The target is a bacterial nucleotidyltransferase domain-containing protein.

Target sequence: MKVTDKWVQKFVREVLPQIVRQYCPRQVVLFGSRARGTAKEESDLDIIVISDRFEGTPFLKRMPALLRLVPLAKHIDYLCYTPEEFERLRGSSATVRAALEEGVVLVEDGEPVVALD

Starting minibinder sequence: NNNGESIEEKIRRFALTQLMALADLVILALENGKPDEVSIDKEDVVVLKALFEMVKSELSEEEVELYEEFIRKMEQ

Backbone model:
């Protein structure tokens, strides 16, 4: 799969490898306006990260840990779940449902699935 | 032209996103009879309270009650 959004490309090139190395996520999903193709230049990156390595870490501590991995000059809004949490939320969370319907998968089954130049 | 959000609007939207996600997890834990699955340490209670007050008017009545009870428990 190829992404054309310049901030998504920068995230995939500069940030995603560190997330994969440190968290071994089962999935990473881009959602929100950049996934829908309605983003403006100033729009945030909206990212779901699904990893077993969040087990035992309080929810509110997960996002700051990811932000510290690699700074990016664009604001990133992380939602971080364990696989079990994400599966349970499929039926009840509007955000999770939207991500499943319209999200762009960046990592699937632990493997980056987005092509870069 | 009004294409950009102010810094305050971005912080508010960020806080709302995080608190709605946390509420989803707390509700799920309660529905499954596992209330201890969601934890927040006492230092983070200060952060949670600040975020909650920032976006309280945009939360549902159920979410407001959930966070007020959760914060009260964490302050014990």
């Amino acid at each position: 799969m190829k992404v054309t959004d310049k901030w998504v490309q920068k995230f995939v090139r500069e940030v995603l490898p560190q997330i994969v190395r440190q968290y071994c996520p089962r999935q990473v999903v881009l959602f929100g306006s950049r996934a829908r193709g309605t983003a403006k230049e100033e729009s945030d990156l909206d990212i779901i990260v699904i990893s077993d390595r969040f087990e035992g870490t309080p929810f509110l501590k997960r996002m700051p840990a990811l932000l510290r991995l690699v700074p990016l000059a664009k604001h990133i809004d992380y939602l971080c779940y364990t696989p079990e949490e994400f599966e349970r939320l499929r039926g009840s969370s509007a955000t999770v449902r939207a991500a499943l319907e319209e999200g762009v998968v960046l990592v699937e089954d632990g493997e980056p699935v987005v092509a870069l130049d | 032209n009004n294409n950009g959000e102010s810094i305050e609007e971005k912080i508010r939207r960020f806080a709302l996103t995080q608190l709605m996600a946390l509420a989803d997890l707390v509700i799920l834990a309660l529905e499954n009879g596992k209330p201890d699955e969601v934890s927040i340490d006492k230092e983070d209670v200060v952060v949670l309270k600040a975020l909650f007050e920032m976006v309280k008017s945009e939360l549902s009545e159920e979410e407001v009650e959930l966070y007020e009870e959760f914060i009260r428990k964490m302050e014990q």

All structures and effects described here are computed, not measured, and come from evaluating the interfaces of predicted complexes.

The starting design is the first template, the design against which a variant is compared. Its Leu25, in helix 1, lies against Phe59, Tyr81, Glu85 and Leu89 of the target. The substitution L25N is predicted to diminish binding, and the variant cannot be placed with confidence. A polar amide is probably a poor fit for this largely hydrophobic patch.

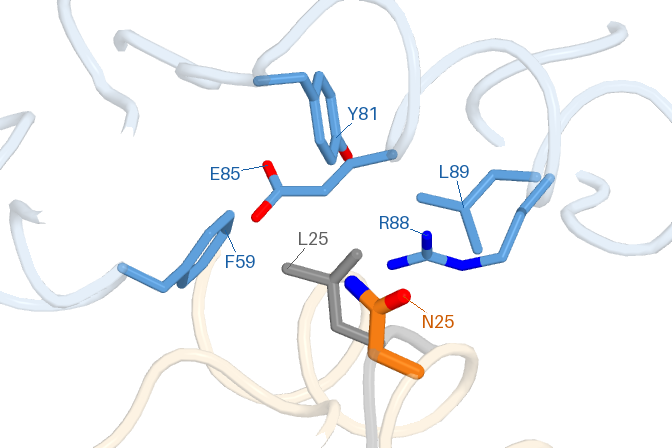
L25N beside target Phe59, Tyr81, Glu85, Arg88 and Leu89, with the old side chain in gray, the new one in orange and target residues in blue. The close-ups each come from a single predicted structure, whose polar contacts are dashed; a bond that most other predictions lack is treated as absent in the text.

G4E + L48D alters a loop glycine that hydrogen-bonds through the backbone to target Glu42, and a helix 2 leucine that grazes target Leu60. Computed binding goes down, and the arrangement of the complex is uncertain. Either new carboxylate could be responsible, one by approaching a like charge, the other by adjoining a hydrophobic side chain.

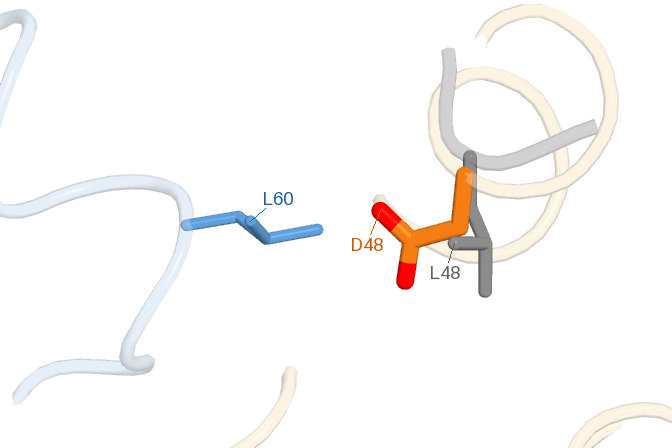
L48D near target Leu60.

K10H replaces a helix 1 lysine that donates a hydrogen bond to the backbone of target Glu42. Predicted affinity is essentially unchanged, and the template stays. The histidine instead rests against target His75, apparently exchanging one modest contact for another.

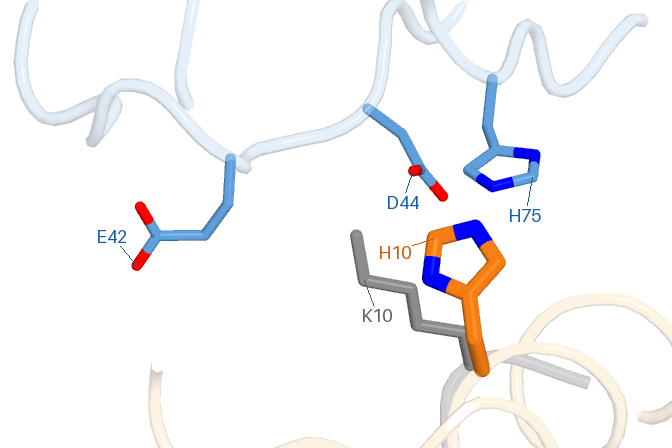
K10H with target Glu42, Asp44 and His75.

In L22S + L48V, the helix 1 leucine that contacts target Phe59 and Leu60 is changed together with the leucine at the edge of Leu60. The pair is disfavored by the calculation, which finds no reliable binding mode. Both replacements are smaller and may leave this hydrophobic surface poorly covered, though their effects cannot be separated.

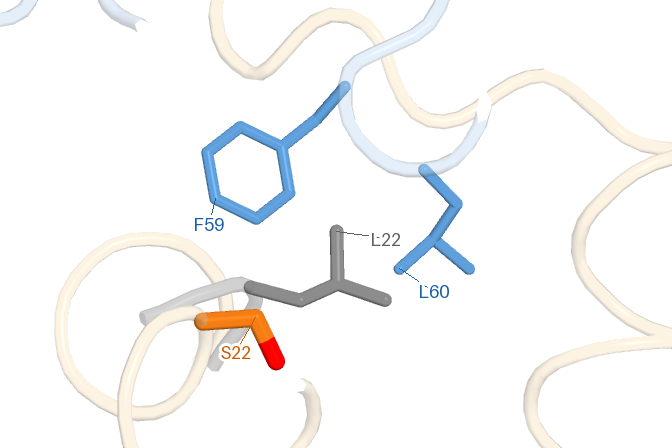
L22S beside target Phe59 and Leu60.

Binder Phe14, in helix 1, lies against target Met63, His75 and Asp77. F14Q is expected to enhance affinity and becomes the template. Glutamine retains contact with Met63 and His75 while hydrogen-bonding to His75 and the backbone of target Ile76. Elsewhere, binder Ser39 gains a backbone hydrogen bond with target Phe59. An amide probably suits this partly polar site better than a ring that cannot satisfy its polar groups.

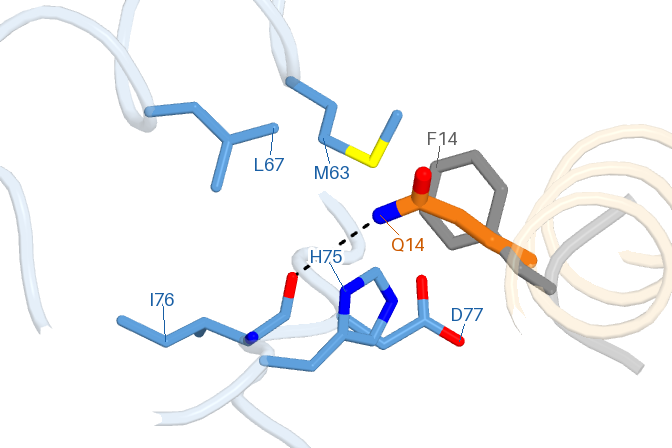
F14Q among target Met63, Leu67, His75, Ile76 and Asp77.

D24F exchanges a helix 1 aspartate that touches and hydrogen-bonds to target Ser93. Computed binding goes down sharply, with no dependable model of the complex. Phenylalanine cannot make that bond, and its bulk may crowd the loop carrying Ser93.

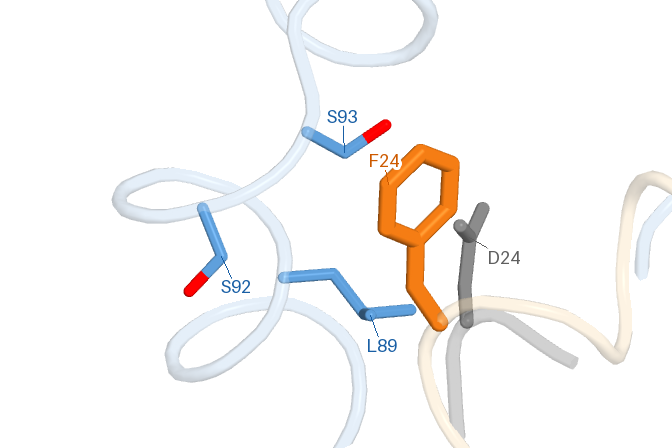
D24F near target Leu89, Ser92 and Ser93.

L25P + D41W changes the leucine on the Phe59 patch and a loop aspartate that forms a salt bridge with target Lys61. The variant is predicted to diminish binding greatly, and its position on the target is unresolved. Proline likely distorts helix 1 at a central contact, although the tryptophan, which removes a charge, may also contribute.

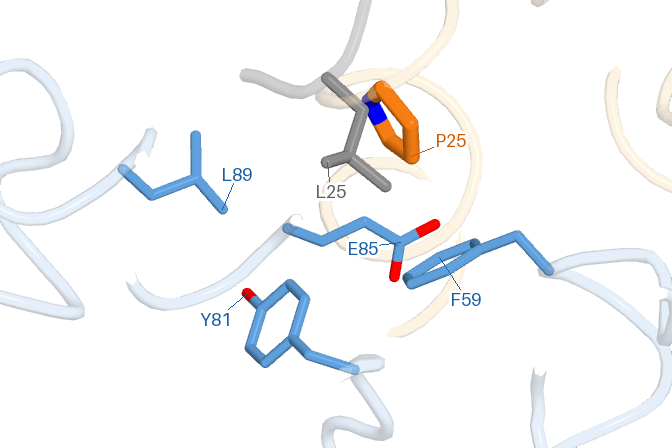
L25P with target Phe59, Tyr81, Glu85 and Leu89, the variant superposed on the template's pose.

L25I + D44P combines another substitution of that leucine with one at binder Asp44, a helix 2 residue that lies against target Lys61 and pairs with its charge. This variant is strongly disfavored, again without a trustworthy pose. Isoleucine stays hydrophobic but branches nearer the backbone, while proline removes the salt bridge and could disturb helix 2. Either might explain the result.

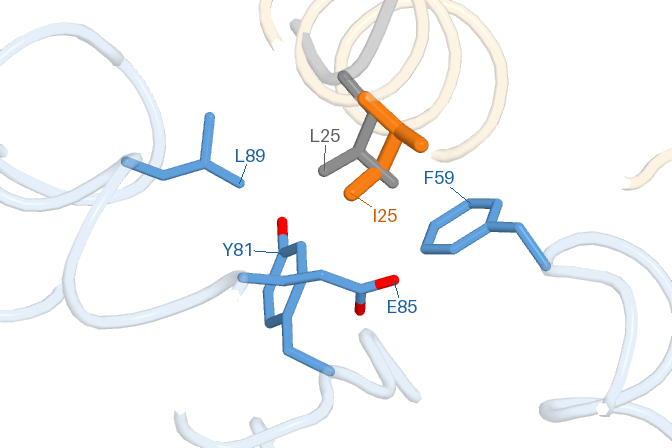
L25I against target Phe59, Tyr81, Glu85 and Leu89.

Binder Ser39, in the loop between helices 1 and 2, shares a backbone hydrogen bond with target Phe59. S39P is predicted to boost binding substantially and is carried forward. The bond persists, and binder Ile40 loses its contact with target Leu60, so the contacts do not explain the gain. Proline may stiffen the loop in a shape that already fits the target.

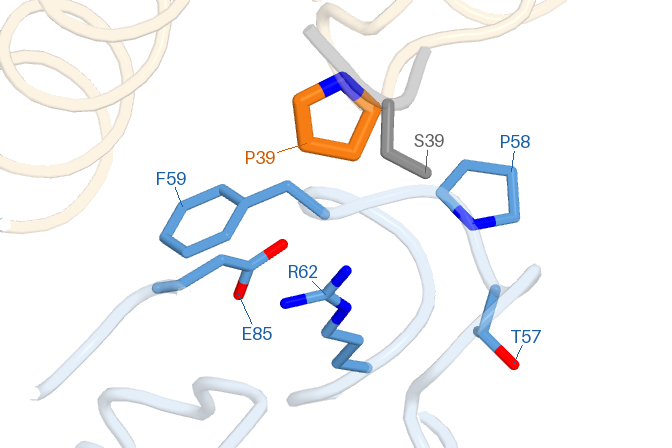
S39P near target Thr57, Pro58, Phe59, Arg62 and Glu85.

E43D shortens a helix 2 glutamate that forms a salt bridge with target Lys61. Computed binding holds about level, and the substitution is not adopted. Aspartate keeps the bridge, and binder Leu48 settles against target Leu60. Either acid seems able to reach the flexible lysine.

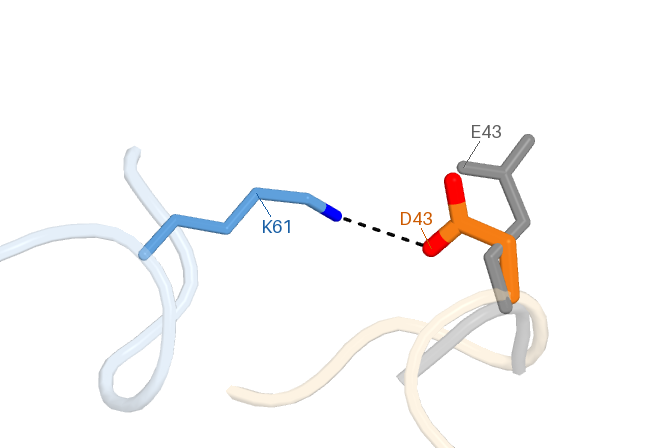
E43D with target Lys61.

A21E + L48M replaces a helix 1 alanine resting on target Phe59 and the leucine that skims target Leu60. It is expected to reduce affinity markedly. The glutamate contacts target Phe59 and Leu79 and hydrogen-bonds to Tyr81 and Ser93, but binder Asp24 loses its hold on Ser93, and the methionine finds no lasting partner. New hydrogen bonds may not repay the cost of burying a charge, though the methionine could share responsibility.

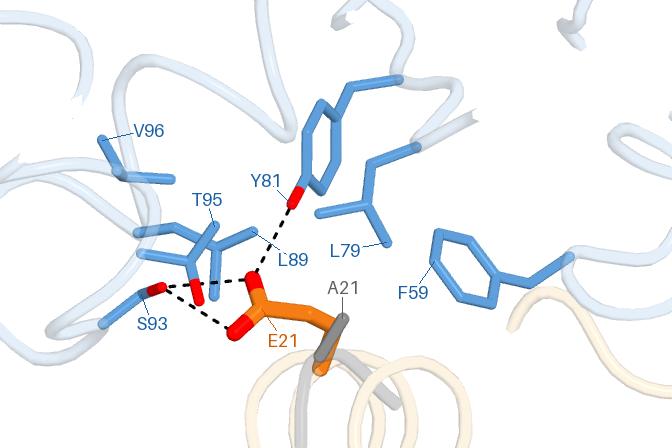
A21E among target Phe59, Leu79, Tyr81, Leu89, Ser93, Thr95 and Val96.

L28W + D41Y acts on a helix 1 leucine touching target Arg88 and Leu89, and on the loop aspartate, which now contacts target Pro58 as well as Lys61. Computed binding goes up, and both substitutions enter the template. Tryptophan lies against Arg88 and tyrosine against Pro58, while binder Glu37 regains a salt bridge with Arg88 and binder Pro39 meets target Phe59. Aromatic faces suit both arginine and proline, which may outweigh the loss of several salt bridges, including those from binder residues 41 and 43 to Lys61.

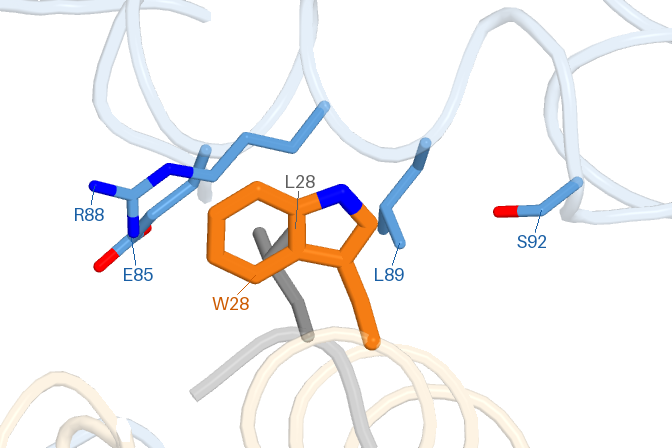
L28W with target Glu85, Arg88, Leu89 and Ser92.

N2P + I27K changes a residue in the N-terminal loop and one in helix 1, neither in sustained contact with the target. The pair is favored by the calculation and becomes the template. The new residues also stay clear of the target, but binder Arg13 gains contact with target His75. Binder Gln18 shifts its hydrogen bond from the backbone of target Tyr78 to that of Leu60, and binder Asp44 loses its bridge to Lys61. Any benefit appears indirect, and the contacts do not reveal its source.

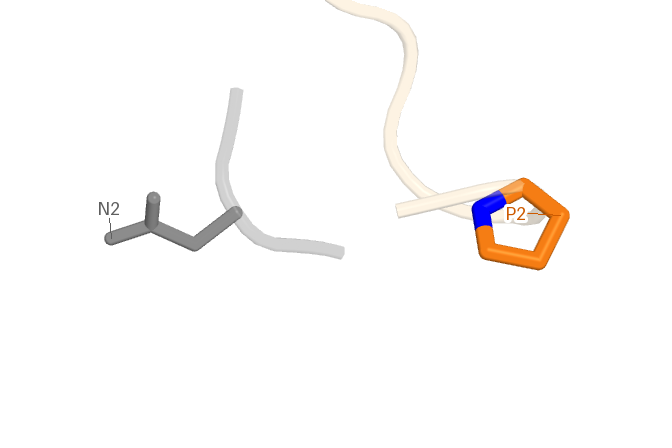
N2P, with the previous binder superposed on the new pose and no target residue near enough to draw.

W28L restores leucine in place of the tryptophan lying on target Arg88. The reversion is expected to reduce affinity. Leucine still touches Arg88, but binder Asp24 loses contact with target Leu89. This single change supports a contribution from tryptophan itself, plausibly through its broader face against the arginine.

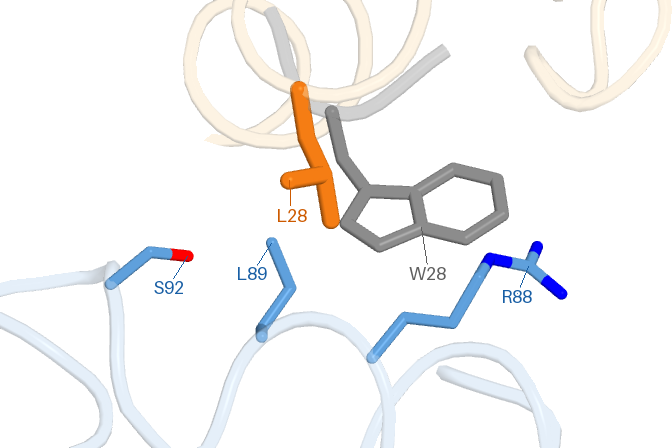
W28L near target Arg88, Leu89 and Ser92.

L22M + E37I alters the leucine on target Phe59 and the loop glutamate that pairs with target Arg88 while sitting near the like-charged Glu84. Computed binding falls steeply. Methionine still touches Phe59 and isoleucine still touches Arg88, but the salt bridge is gone, as is a contact between binder Tyr41 and target Gly56. The bridge may be worth more than relief from repulsion, although the more flexible methionine could also be costly.

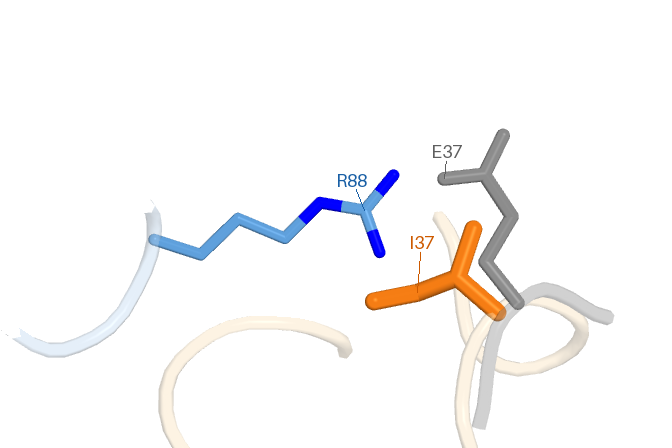
E37I with target Arg88.

L51Y + S57D changes two helix 2 residues, a leucine touching target Leu60 and a serine with no stable target contact. The calculation is roughly indifferent, so the template is retained. Tyrosine maintains the Leu60 contact and aspartate makes none, while binder Gln18 loses its hydrogen bond to Leu60. This edge of the interface seems to have room for a larger ring, without evident benefit.

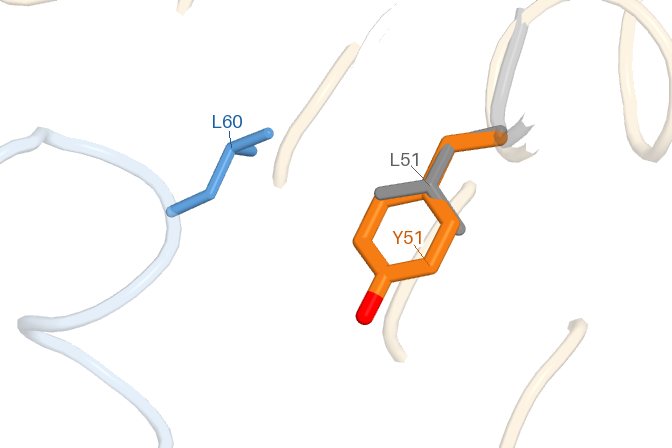
L51Y beside target Leu60.

D44W replaces the helix 2 aspartate, which in this template rests on target Pro58. It is predicted to diminish binding severely. Tryptophan makes no persistent target contact, binder Pro39 loses its backbone hydrogen bond with target Phe59, and binder Gln18 switches back to target Tyr78. The bulky ring may displace the neighboring loop, and the aspartate may also help stabilize the start of helix 2.

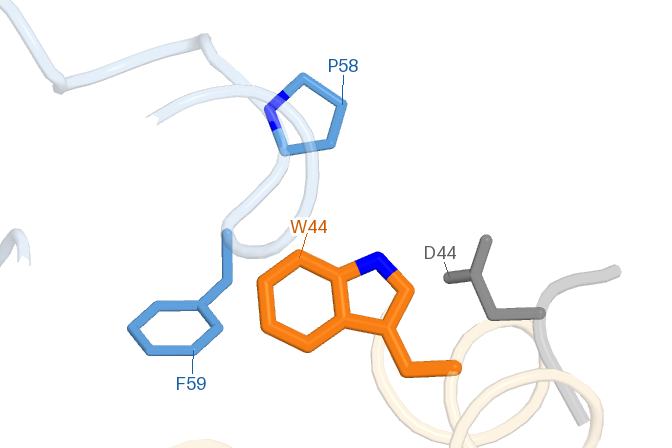
D44W near target Pro58 and Phe59, with the template superposed on the new pose.

The best design overall carries N2P + F14Q + I27K + L28W + S39P + D41Y. It is expected to have much higher affinity than the starting design, and its interface is predicted with confidence.

Final minibinder sequence: NPNGESIEEKIRRQALTQLMALADLVKWALENGKPDEVPIYKEDVVVLKALFEMVKSELSEEEVELYEEFIRKMEQ

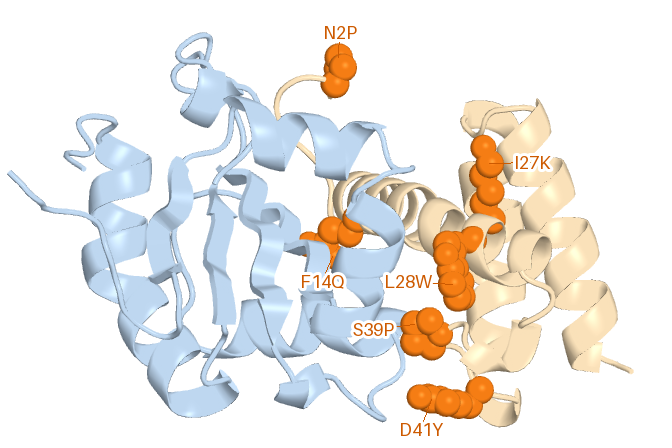
The whole final complex, with the target in pale blue, the binder in pale orange and side chains that differ from the start as orange spheres.

For this target, the predictions favor a hydrophobic center surrounded by well-matched polar and aromatic residues. Binder Ala21, Leu22 and Leu25 cover target Phe59, with Leu25 extending to Tyr81 and Leu89, while binder Ile40, Leu48 and Leu51 meet target Leu60. Around this center, the calculations prefer glutamine to phenylalanine at binder position 14, near target Met63, and aspartate at 24 for target Ser93. Target Arg88 is best served by tryptophan at 28, probably together with glutamate at 37. The binder loop benefits from proline at 39 and accommodates tyrosine at 41 against target Pro58, whereas salt bridges to target Lys61 appear dispensable.

The clearest things to avoid are asparagine at binder position 25 and bulky aromatics at 24 or 44. Charge at 21 or 48, other replacements for Leu22 or Leu25, proline at 44 and loss of the acid at 37 also appear in disfavored variants, but only alongside a second substitution, so these cautions are less certain.